# Mutating an antibody Fv against a GIY-YIG nuclease family protein

Our target is a GIY-YIG nuclease family protein from Brumimicrobium aurantiacum, whose residues carry no prefix: MRINRVYFVYILTNPSKTTLYVGYTSDLLKRVHQHKTGYYESFSKRYNITKLVYYETFNDAKLAFSRERQIKKYRRSKKEALIEIDNPKWEEIIAPISN

Our starting Fv, numbered sequentially along its heavy (H:) and light (L:) chains, is: VH: EVKLVESGGGLVKPGGSLKLSCAASGFDLEFYGMSWVRQTADKRLEWVASIDRHNFKNYSGSVKGRFTISRDIARNILYLQMSSLRSEDTAMYYCARGGGLLNYFDHWGQGTLVTVSS VL: DVVVTQTPLSLPVSLGDQASISCRSSEVLSPYNEFNYREWYLQKPGQSPKLLIYKVSNRAPGVPDRFSGSGSGTDFTLKISRVEAEDLGVYYCFDRYLFQFKFGGGTKLEIK

Predicted starting complex, target first:
């Protein structure tokens, strides 16, 4: 199957929603898996920042990178508002498959 | 109440063009992913195209290069511009809401029929 | 390309029977598949499709508990514990990926 190059800006959180992690990747499914397996084996469970709650999709790496930097600068309340527009219950999102 | 109403279907000769519309009410297209899904006479369903709330567009291989999905946020209308139509494009075309990031087709319109025949 | 195979194509039943519909994908769709992306849709006669099950086993709002979904890997099943007249129609399974969205061929649930 042919897939155009795709880039993601995403937000992870821990179960208690106390920490938000903003990242950028070309393979969101793999990246979320890395957070879940690497953090579980390498860190205490209190750093369990593995729950995908938001992402945006781009065909252009420069746009994705710029958006990631923009979102990282948002105050917590603005990041929460961004998430809650289409995920008001903060449900874990199934990462899309790219490639 | 979420409502989707498709229009613009009809009879078109092969090689022709047609533009479908989907009027949405009860929600703002600005905040949701939207898709076109078609159903052929044998009742098989085929995803055609999607657009997310950030305007990222994606197409099935069977229509890529021939169809363009777009939307008018101010009018709350989703479009499908079809060109170079083929007989195998004959189907009932549904507009469906993809539920944002949860991406389930949680609401469907009633469909508009496109017939491609000489 | 992923092929989604749905069986049976036709499922005649008597009211009150249990019904079972299978869906199989031609390949494992994610090497990191901690989440299953399987959905089921029902199209009743004269209507548009409606979401029935998402994430393998979660019922959409308003869907009765006689519907249950299960499975893992490439094999997934929808069961109806006691078929009622309102359950008749065509059932579709659905594989959802960012760029590969595939429906099964459909299963027509009908009265014997």
């Amino acid at each position: 199957m042919r897939i155009n190059r795709v880039y993601f800006v995403y937000i992870l959180t821990n179960p208690s929603k106390t920490t938000l992690y903003v990242g950028y990747t070309s393979d969101l499914l793999k990246r979320v898996h890395q957070h879940k397996t690497g953090y579980y084996e390498s860190f205490s469970k209190r750093y369990n920042i593995t729950k995908l709650v938001y992402y945006e999709t781009f065909n252009d790496a420069k746009l994705a990178f710029s958006r990631e930097r923009q979102i990282k600068k948002y105050r917590r309340s603005k990041k929460e508002a961004l998430i809650e527009i289409d995920n008001p219950k903060w449900e874990e999102i199934i990462a899309p498959i790219s490639n | 109440e979420v409502k989707l109403v498709e229009s613009g279907g009809g009879l078109v000769k092969p090689g022709g063009s047609l533009k479908l519309s989907c009027a949405a009410s009860g929600f703002d297209l600005e905040f949701y992913g939207m898709s076109w899904v078609r159903q052929t006479a044998d009742k098989r369903l085929e995803w055609v195209a999607s657009i997310d709330r950030h305007n990222f567009k994606n197409y099935s291989g069977s229509v890529k290069g021939r169809f363009t999905i777009s939307r008018d946020i101010a009018r709350n209308i989703l479009y499908l511009q079809m060109s170079s139509l083929r007989s195998e494009d004959t189907a009932m075309y549904y507009c469906a809401r993809g539920g944002g990031l949860l991406n389930y087709f949680d609401h469907w319109g009633q469909g508009t029929l496109v017939t491609v025949s000489s | 390309d992923v092929v989604v195979t749905q069986t049976p194509l036709s499922l005649p039943v008597s009211l009150g029977d249990q019904a079972s519909i299978s869906c199989r994908s031609s390949e494992v769709l994610s090497p990191y598949n901690e989440f299953n992306y399987r959905e089921w849709y029902l199209q009743k006669p004269g209507q548009s499709p409606k979401l029935l099950i998402y994430k393998v086993s979660n019922r959409a709002p308003g869907v009765p508990d006689r519907f249950s979904g299960s499975g893992s890997g490439t094999d997934f099943t929808l069961k109806i514990s006691r078929v009622e007249a309102e359950d008749l129609g065509v059932y579709y399974c659905f594989d959802r990926y960012l760029f590969q969205f595939k429906f099964g061929g459909g299963t027509k649930l009908e009265i014997k």

Every structure and mutation effect here comes from computational prediction, not from measurement.

## Candidate 1: L:F99H

We begin in CDR-L3, where L:F99 rests against the target's V6, and we put in a histidine. The result is a poorer predicted binder. The complex cannot be modelled reliably, so we can only infer that a smaller, polar ring is a poor partner for valine. We keep phenylalanine.

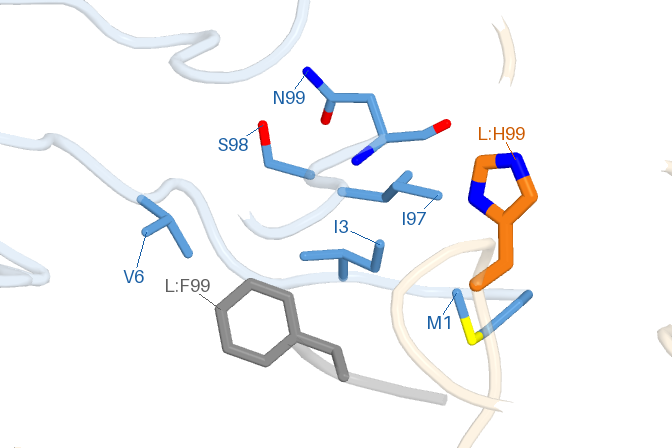
L:F99H laid onto the earlier pose near V6 and I97, with the old side chain gray, the new one orange and target residues blue. Throughout, dashed lines are the polar contacts of just the one model drawn; the text follows the consensus of the predictions, so the two can differ.

## Candidate 2: H:R53H/L:Y32E/L:L98K

Now three mutations come together. H:R53 forms a salt bridge with D86 and a hydrogen bond to Y54. L:Y32 lies against the helix residues L29, K30 and H33, and L:L98 touches F8 and P96.

The set is predicted to diminish binding, and we drop it. H:H53 still bonds to Y54 but has no salt bridge, and its neighbor H:H54 loses its own bond to Y54. L:E32 lets go of the helix, while L:K98 lies by I97 and N99. The lost contacts plausibly explain the decline, but we cannot divide the blame.

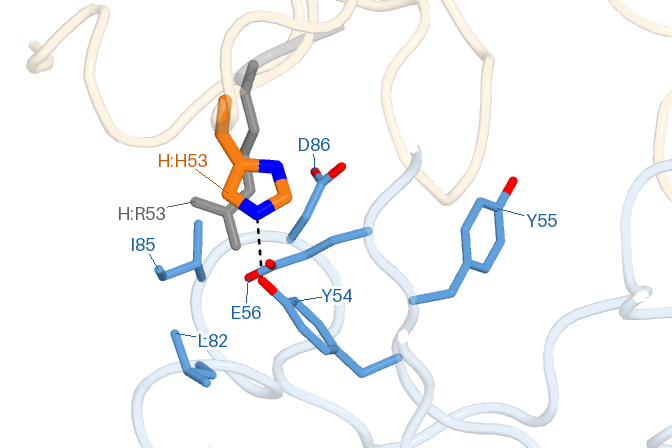
H:R53H beside the target's Y54, I85 and D86.

## Candidate 3: L:F99Y

Back at L:F99, the partner of V6, we add just a hydroxyl. This is predicted to be severely damaging, and no dependable binding arrangement emerges. Histidine and tyrosine both bring polarity, so the site probably prefers a wholly nonpolar ring. The starting design stays.

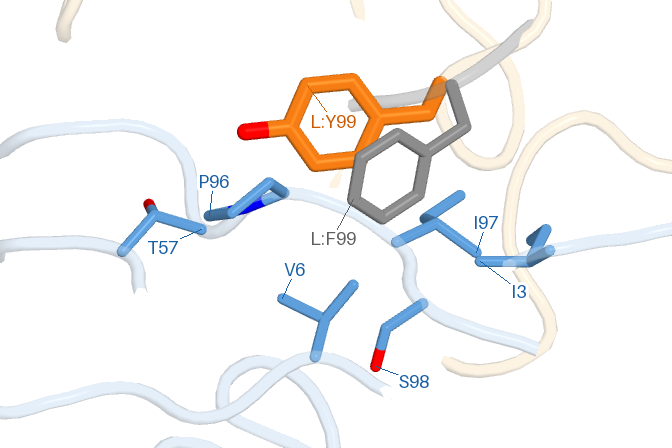
L:F99Y overlaid on the earlier pose, among V6, T57, P96 and I97.

## Candidate 4: L:S30D

In CDR-L1, L:S30 only grazes L29 and I97. What does an aspartate do here? It is predicted to be harmless, with no real gain. L:D30 just brushes L29, so the charge seems to sit at the rim, where it matters little. We do not adopt it on this result.

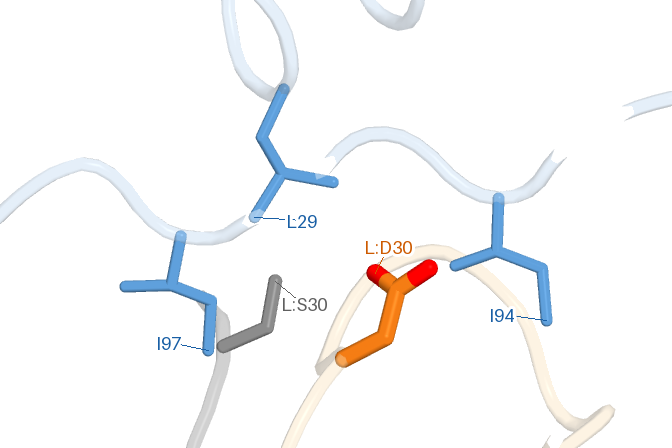
L:S30D with the target's L29, I94 and I97.

## Candidate 5: H:H54K

In CDR-H2, H:H54 hydrogen-bonds to Y54 and leans on E56. A lysine in its place is predicted to be harmful, so histidine stays. You might expect lysine to pair with E56, but we have no trustworthy structure to check. Perhaps a flexible chain cannot reproduce the ring's fit and bonding geometry.

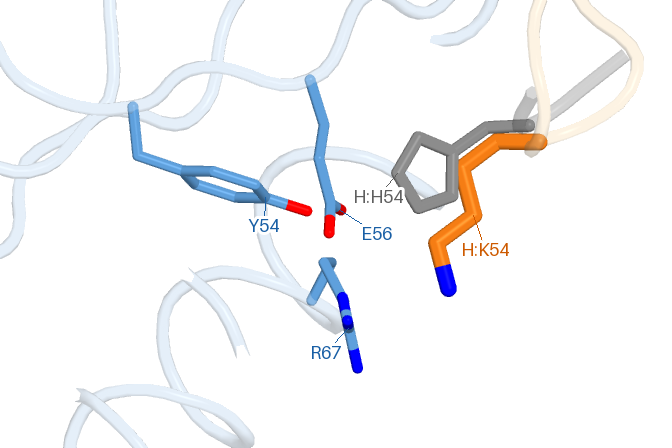
H:H54K near the target's Y54, E56 and R67.

## Candidate 6: H:F56H/L:Y97L/L:F99L

Here three aromatic residues change. H:F56 nestles against V6, T57, F58 and N59, L:Y97 touches I97, and L:F99 touches V6. This candidate is a much poorer predicted binder, and we discard it. Its placement on the target is uncertain. Losing hydrophobic surface on both chains is a likely cause, though no mutation is isolated.

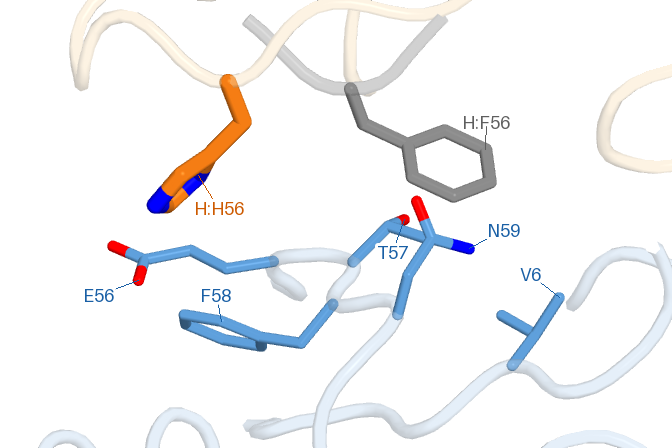
H:F56H with the target's V6, T57, F58 and N59.

## Candidate 7: H:L101Y/H:L102F/L:S30D

We turn to CDR-H3. H:L101 sits against Y54, Y55, D86 and I93, while H:L102 hardly reaches E91 and I93. Both become aromatic, and L:S30, at the edge of L29 and I97, again becomes aspartate.

The combination is predicted to boost binding and becomes the best design so far. H:Y101 keeps the leucine's partners, adds N87 and hydrogen-bonds to the backbone of Y55. H:F102 settles against E91, and L:D30 against L29. Meanwhile H:F31 leaves I85, and the hydrogen bonds from H:R53 to Y54 and from L:K55 to the E92 backbone disappear. Tyrosine is an attractive explanation, since it offers both a broad ring and a hydroxyl for a strand backbone, but the credit belongs to the set.

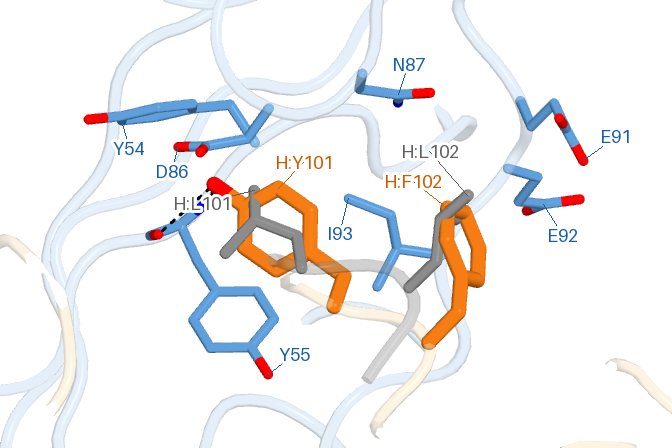
H:L101Y/H:L102F among Y54, Y55, D86, N87, E91 and I93.

## Candidate 8: H:N58D/H:F102Y/L:D30F

H:N58 has no stable target contact, H:F102 touches E91, and L:D30 touches L29. Changing them to aspartate, tyrosine and phenylalanine is predicted to diminish binding sharply. Without a reliable complex, the contacts cannot tell us whether charge or bulk is responsible. We keep none of these.

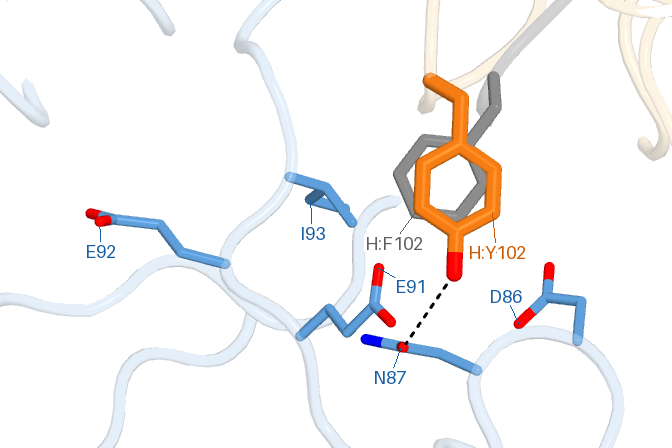
H:F102Y near the target's N87, E91 and I93.

## Candidate 9: L:R96T

L:R96, in CDR-L3, makes no lasting contact with the target, and we shorten it to threonine. The mutation is predicted to be damaging, so arginine stays. Threonine makes no lasting contact either. Elsewhere, H:F31 regains I85, H:F102 reaches I93 and L:E34 bonds to the target's H33, so the contacts do not explain the decline. The arginine may support the loop's shape.

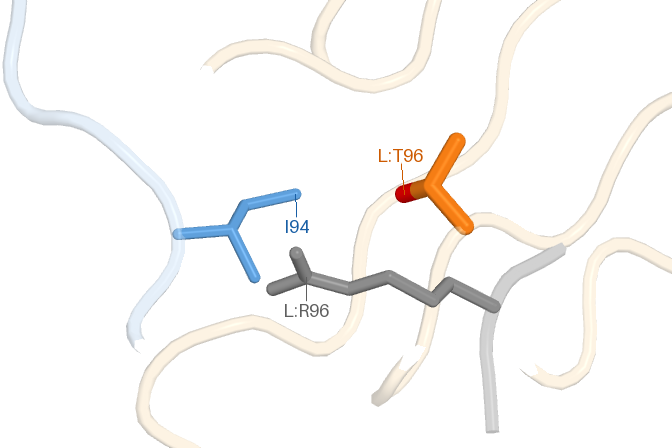
L:R96T near I94, with the old binder laid onto the new pose.

## Candidate 10: H:F56K

This time H:F56 changes alone, trading its ring against V6, T57, F58 and N59 for a lysine. We get a far poorer predicted binder, with no convincing placement, and we reject it. The patch probably needs a flat hydrophobic face and offers little to compensate a buried charge.

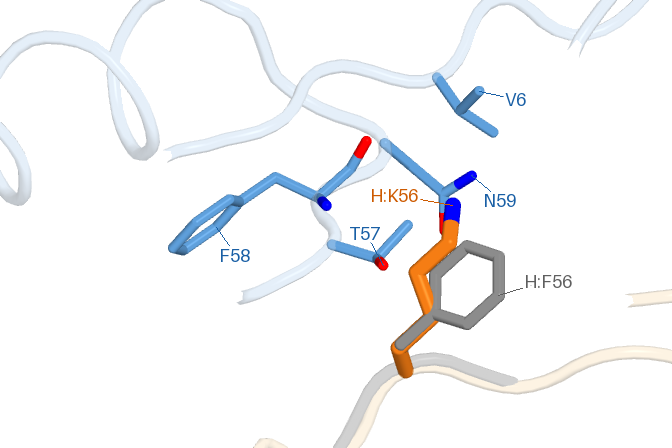
H:F56K superimposed on the earlier pose, beside V6, T57, F58 and N59.

## Candidate 11: L:L98K

In the best design so far, L:L98 touches I97 in the target's C-terminal tail. Lysine, now on its own, is predicted to be advantageous, and we carry it forward. L:K98 lies along N99 and hydrogen-bonds to its backbone. A long, positive side chain may suit the exposed end of the chain. Notice that this mutation was part of candidate 2, where its companions or the different background may have hidden its value.

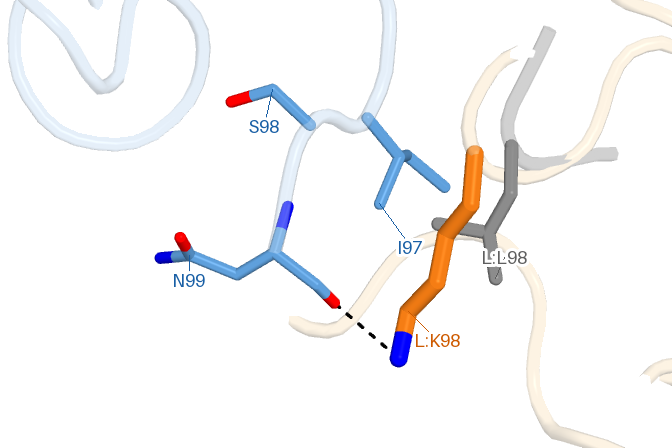
L:L98K alongside the target's I97, S98 and N99.

## Candidate 12: H:D52L/L:Y32W/L:F99Y

H:D52 skims T57, and L:Y32 covers L29, K30 and H33. L:F99 is by now surrounded by V6, F8, T57, P96, I97 and S98. Mutating all three is predicted to be very harmful, and we move on without them. There is no credible structure to inspect. L:F99Y is the natural suspect, given candidate 3, but the others may contribute.

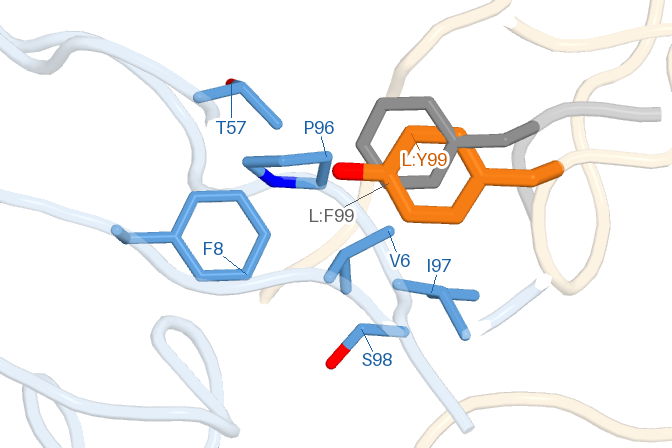
L:F99Y amid V6, F8, T57, P96, I97 and S98.

## Candidate 13: L:F35Y

L:F35, in CDR-L1, has no consistent contact with the target, and we give it a hydroxyl. This candidate is a better predicted binder and becomes the best design so far. L:Y35 now rests on I97. The slightly longer side chain may reach the tail while leaving its hydroxyl in water. Compare L:F99Y, where the same chemistry in a more enclosed site has the opposite effect.

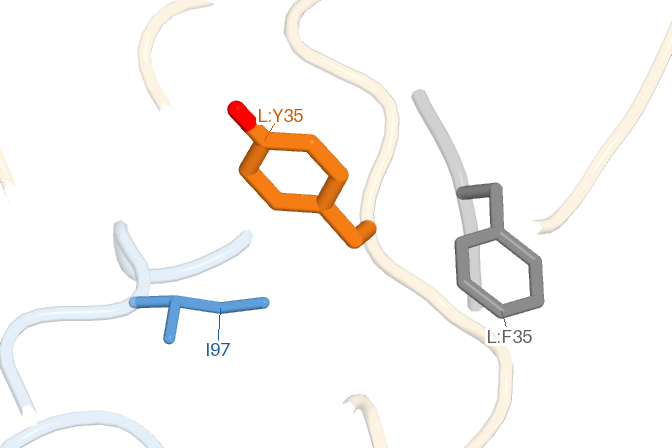
L:F35Y next to the target's I97.

## Candidate 14: L:Y37R

Nearby, L:Y37 presses against I94 and hydrogen-bonds to its backbone. Arginine here is predicted to diminish binding, so we retain tyrosine. L:R37 still touches I94, and it bonds to the backbones of both I94 and A95. The added bond may not repay the cost of pulling a flexible, charged group out of water.

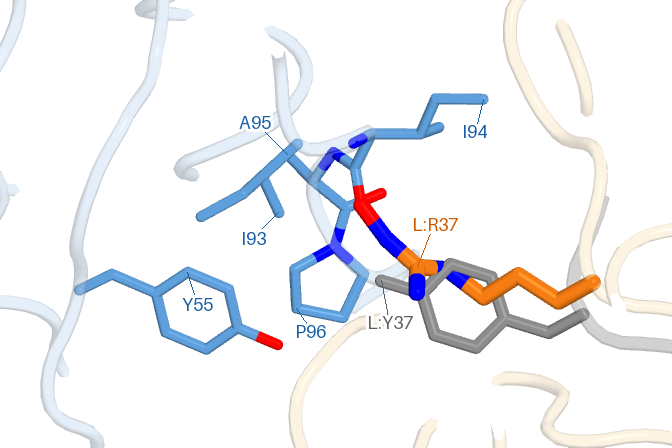
L:Y37R with the target's I93, I94, A95 and P96.

## Candidate 15: H:Y101L/H:Y104S/L:K98L

Two positions return to leucine: H:Y101, which spans Y54, Y55, D86, N87 and I93, and L:K98, which touches N99 and pairs backbone to backbone with I97. H:Y104, with no regular target contact, becomes serine.

Together they are predicted to be highly damaging, and we leave them behind. No reliable complex is obtained. The reversions probably undo earlier gains, and H:Y104 may brace CDR-H3, but we cannot separate these effects.

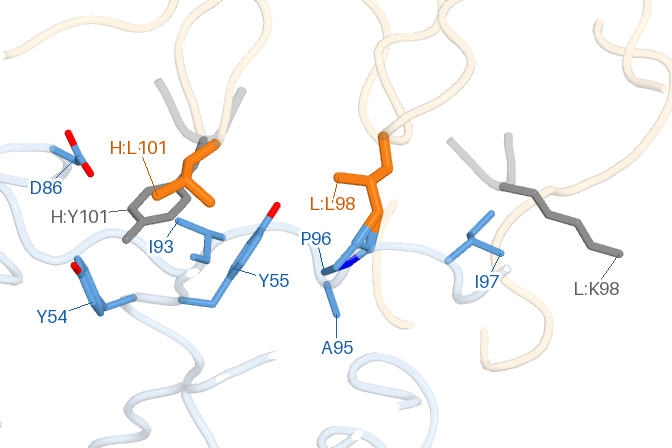
H:Y101L/L:K98L with Y54, Y55, D86, I93 and I97.

## Candidate 16: L:Y32W

Next, L:Y32, against L29, K30 and H33, becomes tryptophan with no other change. It is predicted to be tolerated, without benefit, so tyrosine stays. The larger ring touches the same residues. This helix surface seems to accept either aromatic, which makes L:Y32W a less likely culprit in candidate 12.

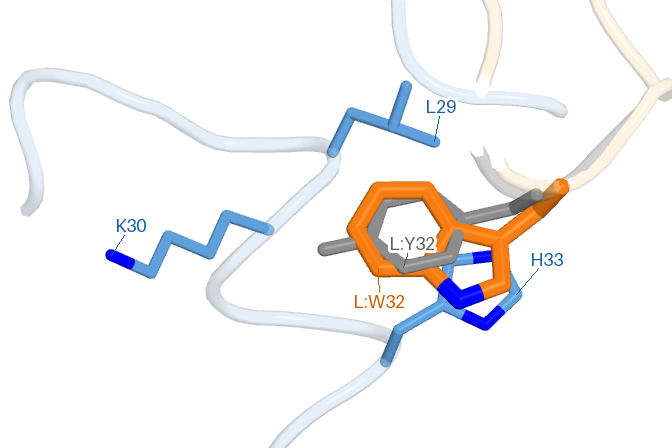
L:Y32W against the target's L29, K30 and H33.

## Candidate 17: L:K98L

Now only L:K98, beside N99 and backbone-bonded to I97, reverts to leucine. That is predicted to be harmful, and we keep lysine. Leucine preserves the backbone bond and touches S98 and N99, although H:K57 loses a backbone hydrogen bond to N59. As in candidate 11, the polar chain end appears to prefer lysine. The decline is smaller than in candidate 15, suggesting that the heavy-chain mutations there also carry a cost.

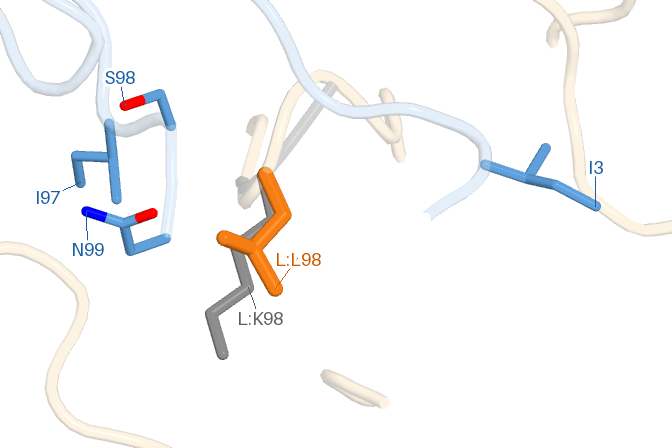
L:K98L near the target's I97, S98 and N99.

## Candidate 18: H:D52S/H:F56I/L:L29M

H:D52 and L:L29 make only glancing contact, with T57 and I97 respectively, while H:F56 covers V6, T57, F58 and N59. With these three mutations we have a poorer predicted binder, which we set aside.

H:S52 loses touch with the target, L:M29 still grazes I97, and H:I56 retains only F58. Around them, H:R53 gains a bond to Y54 but leaves I85, H:H54 switches its bond from Y54 to E56, and H:K57 loses its bond to N59. Isoleucine's smaller footprint is a plausible cause, though it is not tested alone.

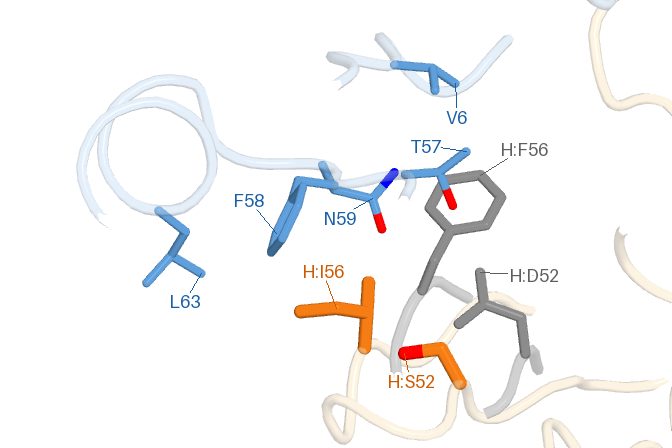
H:F56I/H:D52S beside V6, T57, F58 and N59.

## The resulting design

The best design overall is candidate 13, which carries H:L101Y/H:L102F/L:S30D/L:F35Y/L:L98K. It is a far better predicted binder than the start, and its interface is modelled with confidence.

Here is its sequence: VH: EVKLVESGGGLVKPGGSLKLSCAASGFDLEFYGMSWVRQTADKRLEWVASIDRHNFKNYSGSVKGRFTISRDIARNILYLQMSSLRSEDTAMYYCARGGGYFNYFDHWGQGTLVTVSS VL: DVVVTQTPLSLPVSLGDQASISCRSSEVLDPYNEYNYREWYLQKPGQSPKLLIYKVSNRAPGVPDRFSGSGSGTDFTLKISRVEAEDLGVYYCFDRYKFQFKFGGGTKLEIK

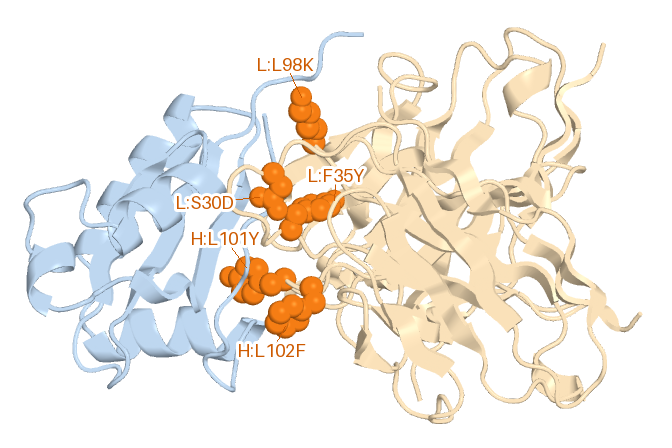
The whole final complex, with the target pale blue, the binder pale orange and side chains that differ from the start as orange spheres.

## What this target wants from a binder

The predictions favor nonpolar aromatic rings around V6, with H:F56 extending over T57, F58 and N59, and L:F99 over F8, P96 and S98. Every candidate that alters either ring is a poorer predicted binder.

Around Y54 and D86, they favor shape combined with polar bonding. H:R53 supplies the salt bridge, H:H54 bonds to Y54, and H:Y101 bonds to the Y55 backbone, although of these only H:H54 is tested alone.

Along the target's tail, they favor tyrosines against the isoleucines, with L:Y37 on I94 and L:Y35 and L:Y97 on I97, and then the lysine L:K98 beside N99. Against the helix at L29, K30 and H33, L:Y32 and its tryptophan replacement serve about equally.

The predictions argue against adding polarity at H:F56 or L:F99, and against replacing the rings of H:H54 or L:Y37 with long, positive side chains. They also warn us against treating a residue such as L:R96 as dispensable just because it makes no lasting contact with the target.